Nanobody substitutions against a PBP family phospholipid-binding protein

The target is a PBP family phospholipid-binding protein from Streptosporangiales.

Target sequence: MKKTSGRAAVLQVALTSLAGASLISGCGVVGSGSGSGELAEFTVSSPAFSDMKDIPDRYGCAALGGQGKILPLHWSGVPEAKAFAVVVDDPDARGGTYIHWVLANLDGTTADLVEGVVPDRGEQGRNSAGSASYLAPCPPKGERHRIRFTVYALSSPIPEDEVSGLKDSLPAIAERTVGRGRITGYVGPQSES

Starting nanobody, numbered sequentially along the chain: EVQLVESGGGLVQPGGSLTLSCAASGFTISTNDVAWYRQAPGKKRELVAGISSGGSTGYMDSVKGRFTISRDNAKNSVYLQMNSLRAEDTAVYYCATDVWVGRLEFDVWGQGTLVTVSS

Computed backbone of the complex, before any changes:
């Protein structure tokens, strides 16, 4: 609810060199730009897990004993949108944020994803492995990572030629985003120790 | 400019407590998910705790029951209360968040604060 109170002034970000060791780890949608206080926030939930809690093992990769199913999502409280995009990422991956899935151009009436199903009406872009597909969460053994499921409400669909590669798709999503929602879960050891 | 600054680290005896602070400037922390990480010498960085904008929290197994993450939106800050500290908790602790600036989203990290647990 707090994210929907969006009159906060967001100052233009200028990344300046600091004498101290500031760590800026830029993955996902990265760049410099003007601040915006009007981004709508909406609710994303899942019948499979609660926000900031464990994702059931069956949704992880085979190496972690899972089946790799796409997690079900539901979103509500959305602003007016012409399309939606879903990005699944791992901000805790070695070397920076790892993109597991880019699904774009879901129509503006879409409010959920069904477990294990790639929607026919969406367009898949390349993930960080270079495939236009869903990669199940797969932290290295012994590591516990956040997996973020972010839904972007878009002012217009992304042009087809911009969906394919991460270099184009993530900025194209950012450019058109009028609202977002996120649910985050954990994958990795907690019950196996 | 957009910054996170950690503070509150120091030397503490085993069994002791510390409170780490993560103060945000240049943006409002209340709409962001925030995580604490730590990195011990010669080890990989690991996720310690996270708090969503809605107040949901999650922890790594070895710190559950000992560490508590919280947010104070009036002070534009997130805290990590660390109790019952052990030698293996010795590390540099970092806070990090993703920020939405204009139409762009990116990760922001602090510089780190050292926690040493030693007798």
């Amino acid at each position: 609810m707090k994210k929907t109170s969006g009159r906060a002034a967001v100052l233009q970000v200028a990344l300046t060199s600091l004498a101290g060791a500031s760590l800026i780890s830029g993955c996902g949608v990265v760049g410099s730009g003007s601040g915006s206080g009007e981004l709508a926030e909406f609710t994303v939930s899942s019948p499979a897990f609660s926000d900031m809690k464990d994702i059931p093992d069956r949704y992880g990769c085979a190496a972690l004993g899972g089946q790799g199913k796409i997690l079900p999502l539901h979103w509500s409280g959305v602003p007016e949108a012409k399309a939606f995009a879903v990005v699944v990422d791992d901000p805790d991956a070695r070397g920076g944020t790892y993109i597991h899935w880019v699904l774009a151009n879901l129509d503006g009436t879409t409010a959920d994803l069904v477990e294990g199903v790639v929607p026919d009406r969406g367009e898949q872009g390349r993930n960080s492995a270079g495939s236009a597909s869903y990669l199940a969460p797969c932290p290295p053994k012994g590591e516990r990572h956040r997996i973020r499921f972010t839904v972007y409400a878009l002012s217009s669909p992304i042009p087809e030629d911009e969906v394919s590669g991460l270099k184009d798709s993530l900025p194209a999503i950012a450019e058109r985003t009028v609202g977002r929602g996120r649910i985050t879960g954990y994958v990795g050891p907690q019950s196996e120790s | 400019e957009v910054q996170l600054v950690e503070s509150g680290g120091g030397l503490v005896q085993p069994g002791g407590s510390l409170t780490l602070s993560c103060a945000a400037s240049g943006f409002t922390i209340s709409t962001n998910d925030v995580a604490w990480y730590r990195q011990a010498p010669g080890k990989k960085r690991e996720l310690v705790a996270g708090i969503s904008s809605g107040g949901s929290t999650g922890y790594m197994d070895s710190v559950k029951g000992r560490f508590t993450i919280s947010r104070d939106n009036a002070k534009n800050s997130v805290y990590l209360q660390m109790n019952s500290l052990r030698a293996e908790d010795t590390a540099v602790y970092y806070c990090a968040t993703d920020v939405w600036v204009g139409r762009l989203e990116f990760d922001v990290w602090g510089q780190g604060t050292l926690v040493t647990v030693s007798s």

All structures here are computed rather than measured, so read every effect on binding as a prediction.

Trial 1 makes S53E in CDR2, where the serine grazes target E41. Is there any binding penalty relative to the starting parent?

Result: Yes, a penalty is predicted, and the parent stays. No reliable pose emerges, but repulsion between the two glutamates is plausible.

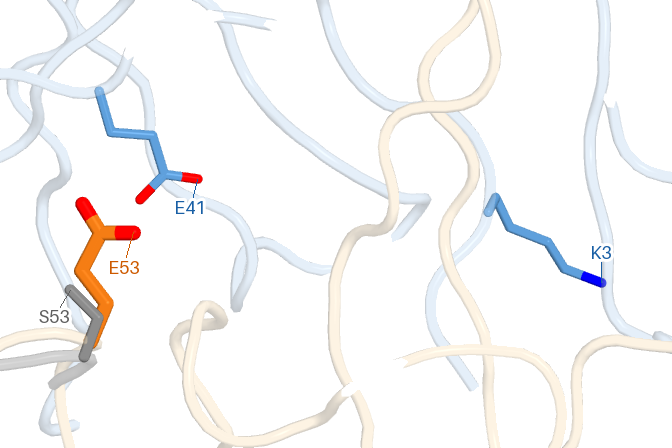
S53E beside target K3 and E41, with the old side chain gray, the new one orange and target residues blue. Dashes in these pictures mark polar contacts in a single prediction; the text follows the consensus of the predictions, so the two can differ.

Trial 2 makes T31Y in CDR1, where the threonine lightly contacts target R180. Can this be regarded as beneficial for engagement?

Result: No, it is predicted to be detrimental and is dropped. The variant cannot be placed confidently; the ring may be too bulky here.

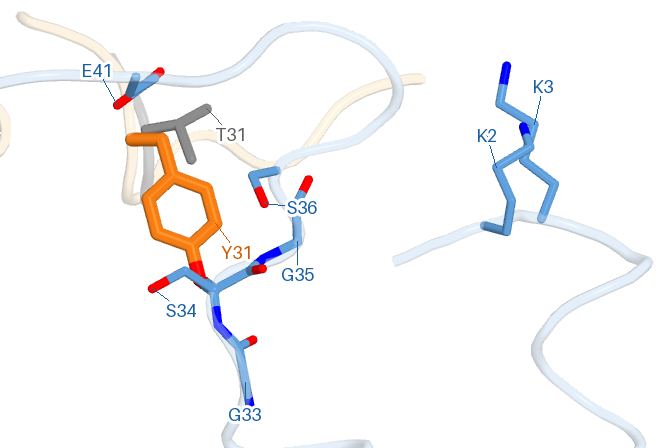
T31Y with target K2, K3, G33 to S36 and E41.

Trial 3 makes S56R in CDR2, where the serine rests against target D51 and M52. Is the variant a stronger or weaker binder than the parent?

Result: A weaker one, as modelled, so serine stays. The pose is uncertain, but crowding may outweigh any attraction to target D51.

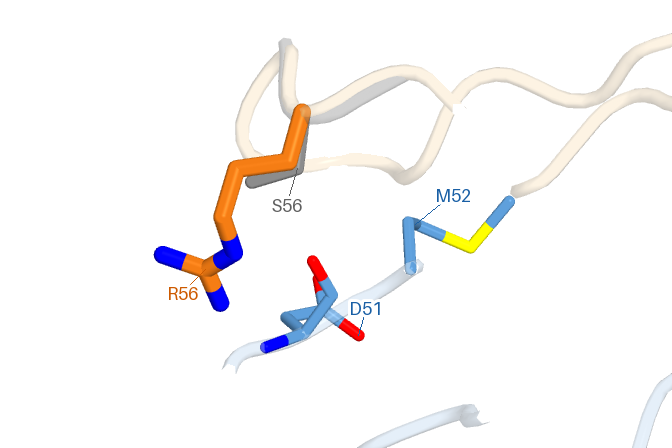
S56R overlaid on the parent's pose, with target D51 and M52.

Trial 4 makes R103K in CDR3, where the arginine lies against target E175. Does binding pay a penalty?

Result: Essentially none is predicted, and no bonus either, so arginine stays. In a shifted pose, lysine skims target A174 and E175, and binder D107 loses its hydrogen bond to target T97. Keeping a long, positive side chain may cushion the change.

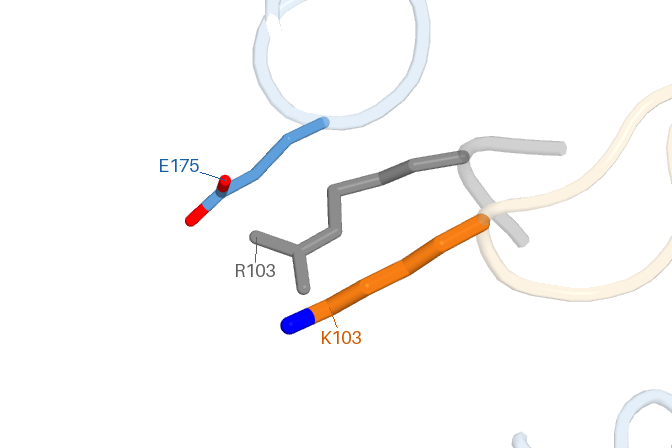
R103K near target E175, with the parent overlaid on the new pose.

Trial 5 makes F106Y in CDR3, where the phenylalanine brushes target V13. Does this benefit engagement?

Result: Yes, a benefit is predicted, and this becomes the parent. Tyrosine only grazes target A9 and L11, but the pose shifts and binder D33 gains a salt bridge to target R182, suggesting an indirect effect.

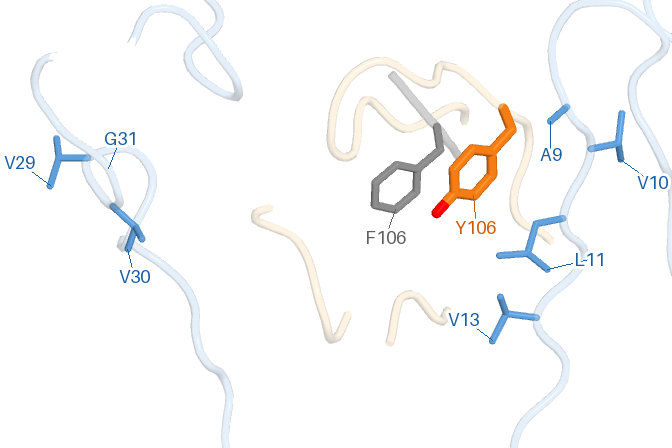
F106Y with target A9 to L11, V13 and V29 to G31.

Trial 6 combines D98E and W100F in CDR3. The aspartate forms salt bridges with target R148, R180 and R182, while the tryptophan nestles against target L39, Y152, A174 and T177. Is the variant stronger or weaker?

Result: Far weaker in prediction, with no dependable pose, and neither substitution is kept. The longer acid or the smaller ring could spoil the fit; this trial cannot separate them.

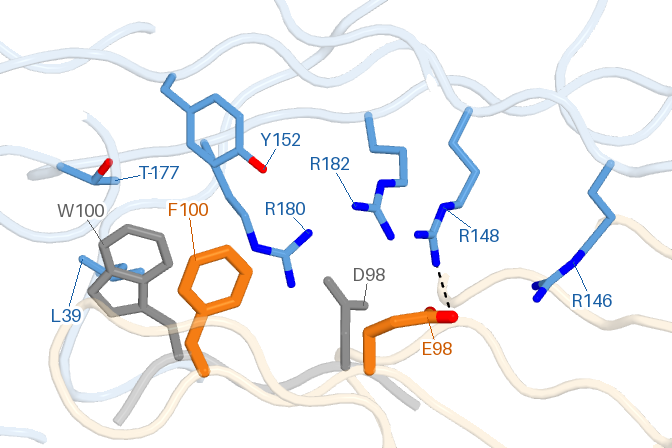
D98E and W100F with target L39, R146, R148, Y152, T177, R180 and R182.

Trial 7 makes V101T in CDR3, where the valine has no consistent target contact. Any binding penalty?

Result: Yes, a large predicted one, so valine stays. No trustworthy pose emerges, and the contacts do not explain the loss.

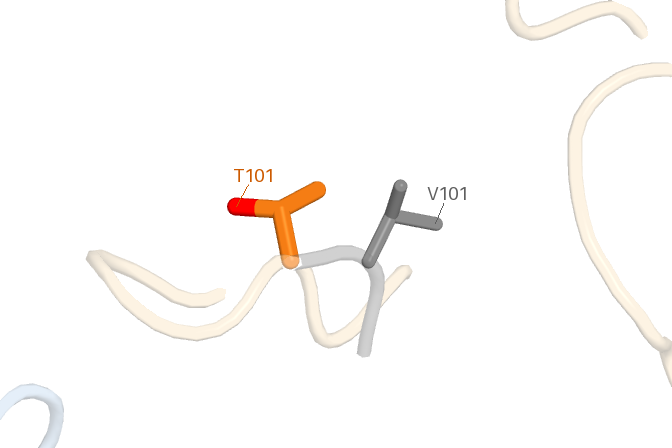
V101T, with no target residue close enough to draw.

Trial 8 makes D98L, replacing the CDR3 aspartate paired with target R148, R180 and R182. Can this be called beneficial?

Result: No, it is computed to be highly detrimental and is discarded. The pose is unresolved, but leucine cannot form salt bridges and probably leaves the arginine cluster short of countercharge.

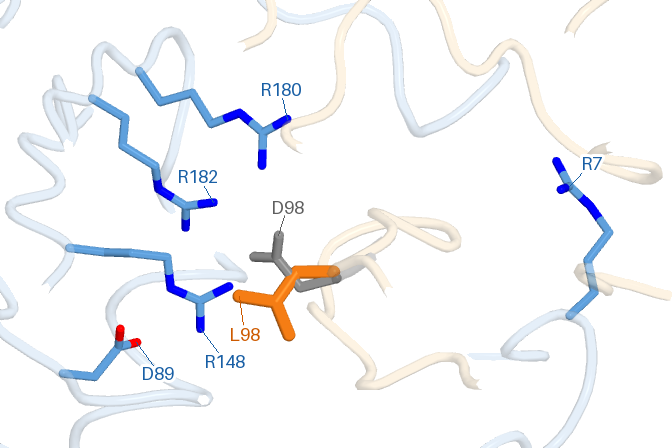
D98L with target R7, D89, R148, R180 and R182.

Trial 9 makes W100Y, replacing the CDR3 ring seated against target L39, Y152, A174 and T177. Which describes the variant, stronger or weaker?

Result: Much weaker, by prediction, so tryptophan stays. No pose is convincing; tyrosine may be unable to cover the same surface as the broader indole.

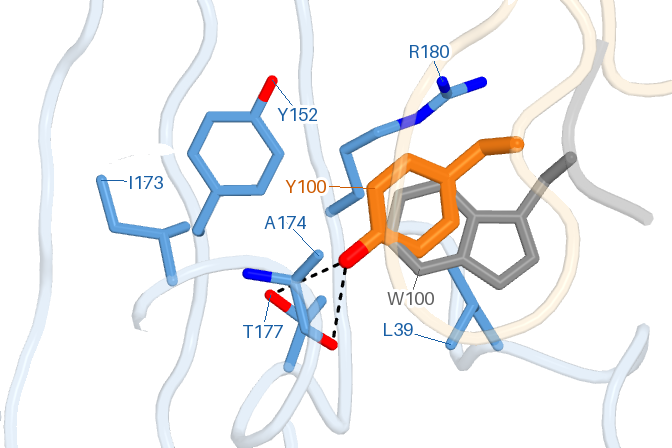
W100Y with target L39, Y152, I173, A174, T177 and R180.

Trial 10 makes R103V in CDR3, where this parent's arginine only skims target A174 and E175. Is there a cost to binding?

Result: Yes, a cost is predicted, and the parent stands. Valine contacts target Y152, A174 and T177, with a backbone hydrogen bond to Y152. The pose shifts, and binder E105 gains a salt bridge to target R148. However, binder D98 loses its bridge to target R180, and binder W100 leaves target L39 and T177. These losses may outweigh the gains.

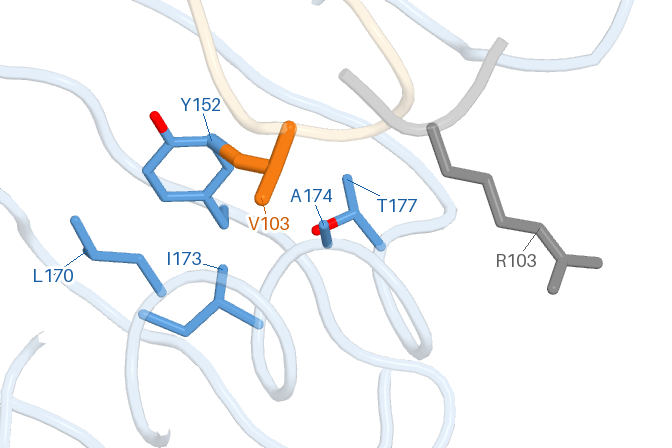
R103V with target Y152, L170, I173, A174 and T177, the parent overlaid on the new pose.

Trial 11 makes S56Y at the CDR2 serine lying against target D51 and M52. Does engagement benefit?

Result: No, predicted binding suffers greatly, and serine stays. The pose is uncertain, but the setbacks with both arginine and tyrosine suggest limited room.

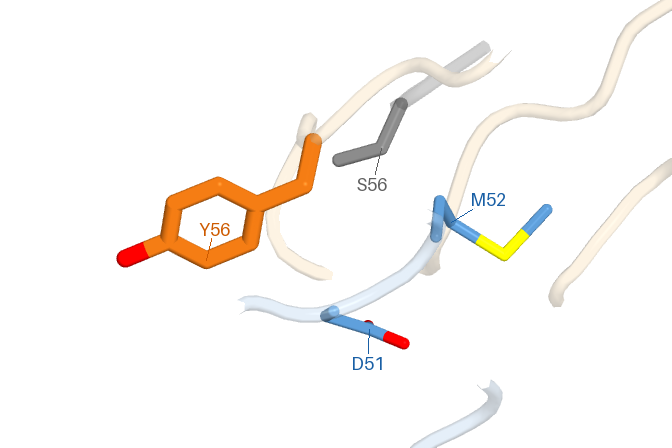
S56Y beside target D51 and M52.

Trial 12 makes E105F in CDR3, where the glutamate hydrogen-bonds to target Y152 and forms salt bridges with target R180 and R182. Is binding stronger or weaker?

Result: Stronger, as modelled, making this the parent. Phenylalanine settles against target Y152, A174, T177 and R180. As the pose shifts, binder R103 hydrogen-bonds to the backbone of target E175 and binder D107 gains a salt bridge to target R148, while binder W100 leaves target T177. Nonpolar packing and the new polar contacts apparently more than repay the lost ones.

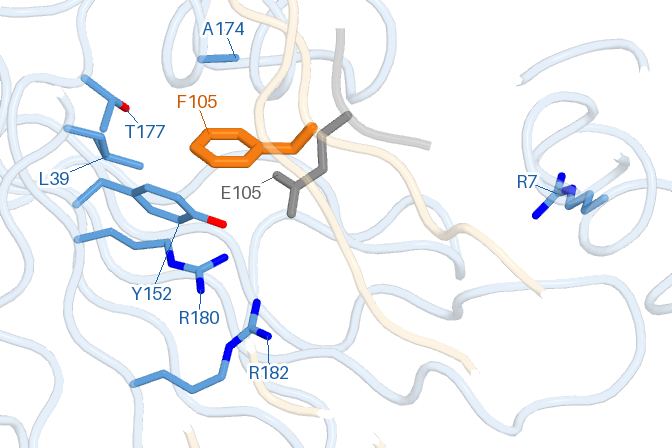
E105F with target R7, L39, Y152, A174, T177, R180 and R182.

Trial 13 makes V101T on the parent carrying F105, where the CDR3 valine still lacks a steady target partner. Any penalty here?

Result: None; it is a predicted bonus and is carried forward. Threonine also lacks steady contact, and in the shifted pose binder R103 loses its hydrogen bond and packing with target E175. The contacts do not explain the gain, but the contrast with trial 7 shows that a substitution's effect can depend on the surrounding sequence.

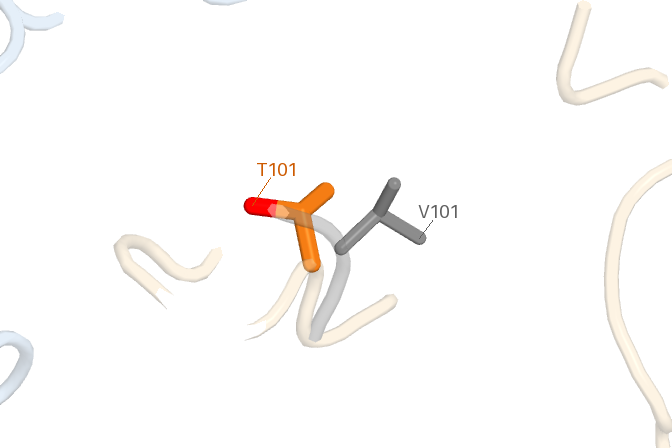
V101T with the parent overlaid on the new pose and no target residue near enough to draw.

Trial 14 combines L104P and the reversion Y106F in CDR3. The leucine grazes target A174, and the tyrosine now has no lasting target contact. Can the pair be regarded as beneficial?

Result: Yes, it is predicted to be, and both are kept. Proline rests on target V29 and V30, and phenylalanine brushes target G28. The pose shifts: binder S56 hydrogen-bonds to target D51, and binder W100 gains packing against target T177 and R180. Binder L47, S52 and F105 lose packing with target Y186, M52 and L39, respectively. Proline may stiffen the loop while adding nonpolar contact, but neither substitution can be credited alone.

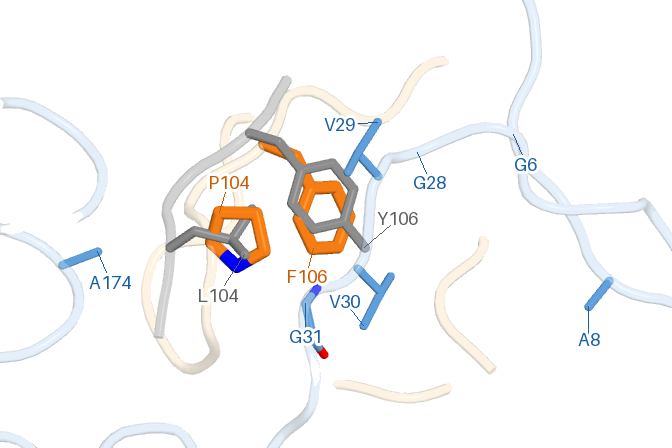
L104P and Y106F with target G6, A8, G28 to G31 and A174.

Trial 15 makes G58E in CDR2, where the glycine backbone hydrogen-bonds to target Y186. Is this a stronger binder or a weaker one?

Result: A far weaker one is predicted, so glycine stays. Glutamate forms salt bridges with target K53 and R144 and contacts target M52 and Y186, but the backbone bond disappears. The shifted pose adds packing elsewhere, yet separates binder S56 from target D51 and binder T31 from target E41. Accommodating the side chain probably disturbs a close fit.

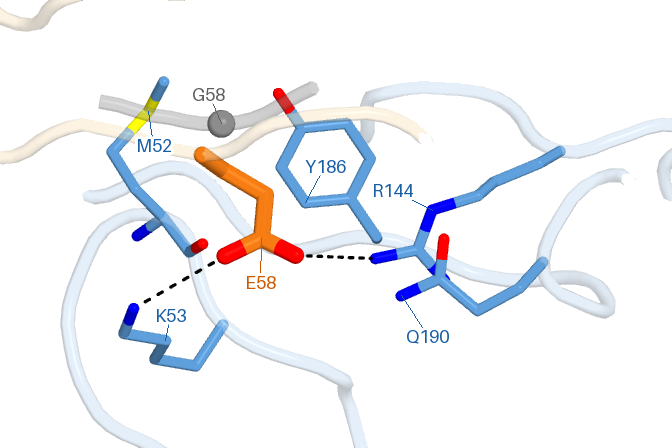
G58E with target M52, K53, R144, Y186 and Q190.

Trial 16 makes W100Y in CDR3, where the tryptophan now lies against target L39, T177, G179 and R180. Does it carry a penalty?

Result: Yes, a large computed penalty, so tryptophan stays. In a different pose, tyrosine contacts target L39 and A174 and hydrogen-bonds to the latter's backbone. As in trial 9, the indole's breadth seems hard to replace.

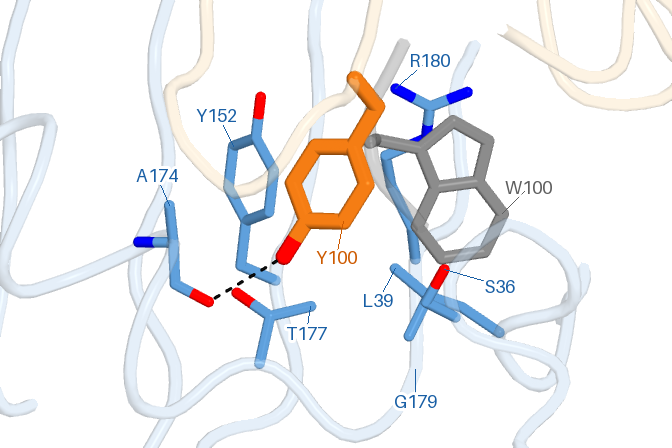
W100Y with target S36, L39, Y152, A174, T177, G179 and R180.

The best design comes from trial 14. It carries V101T, L104P and E105F, with position 106 back to phenylalanine. Its interface is modelled confidently, and its predicted binding is far better than the starting nanobody's.

Final sequence: EVQLVESGGGLVQPGGSLTLSCAASGFTISTNDVAWYRQAPGKKRELVAGISSGGSTGYMDSVKGRFTISRDNAKNSVYLQMNSLRAEDTAVYYCATDVWTGRPFFDVWGQGTLVTVSS

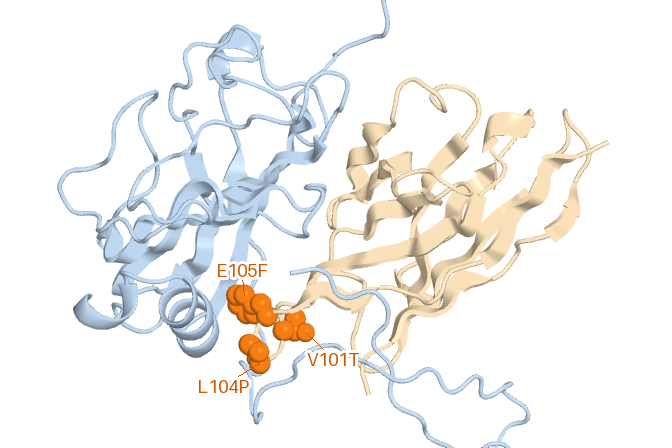
The final complex, with the target pale blue, the binder pale orange and side chains that differ from the start as orange spheres.

The predictions favor a binder that pairs acids with the target's arginine cluster and lays aromatic rings beside it. Binder D98 bridges to target R148, R180 and R182, supported by binder D33. Tryptophan at binder position 100 covers target L39, T177, G179 and R180, while phenylalanine at 105 covers target Y152, A174 and T177. With that phenylalanine present, the predictions also favor binder T101, and P104 together with F106.

In CDR2, they favor small residues: binder S53, S56 and the G58 backbone hydrogen-bond to target E41, D51 and Y186, respectively. Framework Y37, never varied, adds hydrogen bonds to target D92 and R146. The predictions argue against enlarging binder T31 or S56, placing glutamate at 53 or 58, removing the charge at 98, shrinking the ring at 100, or adding local contacts that displace D98 and W100.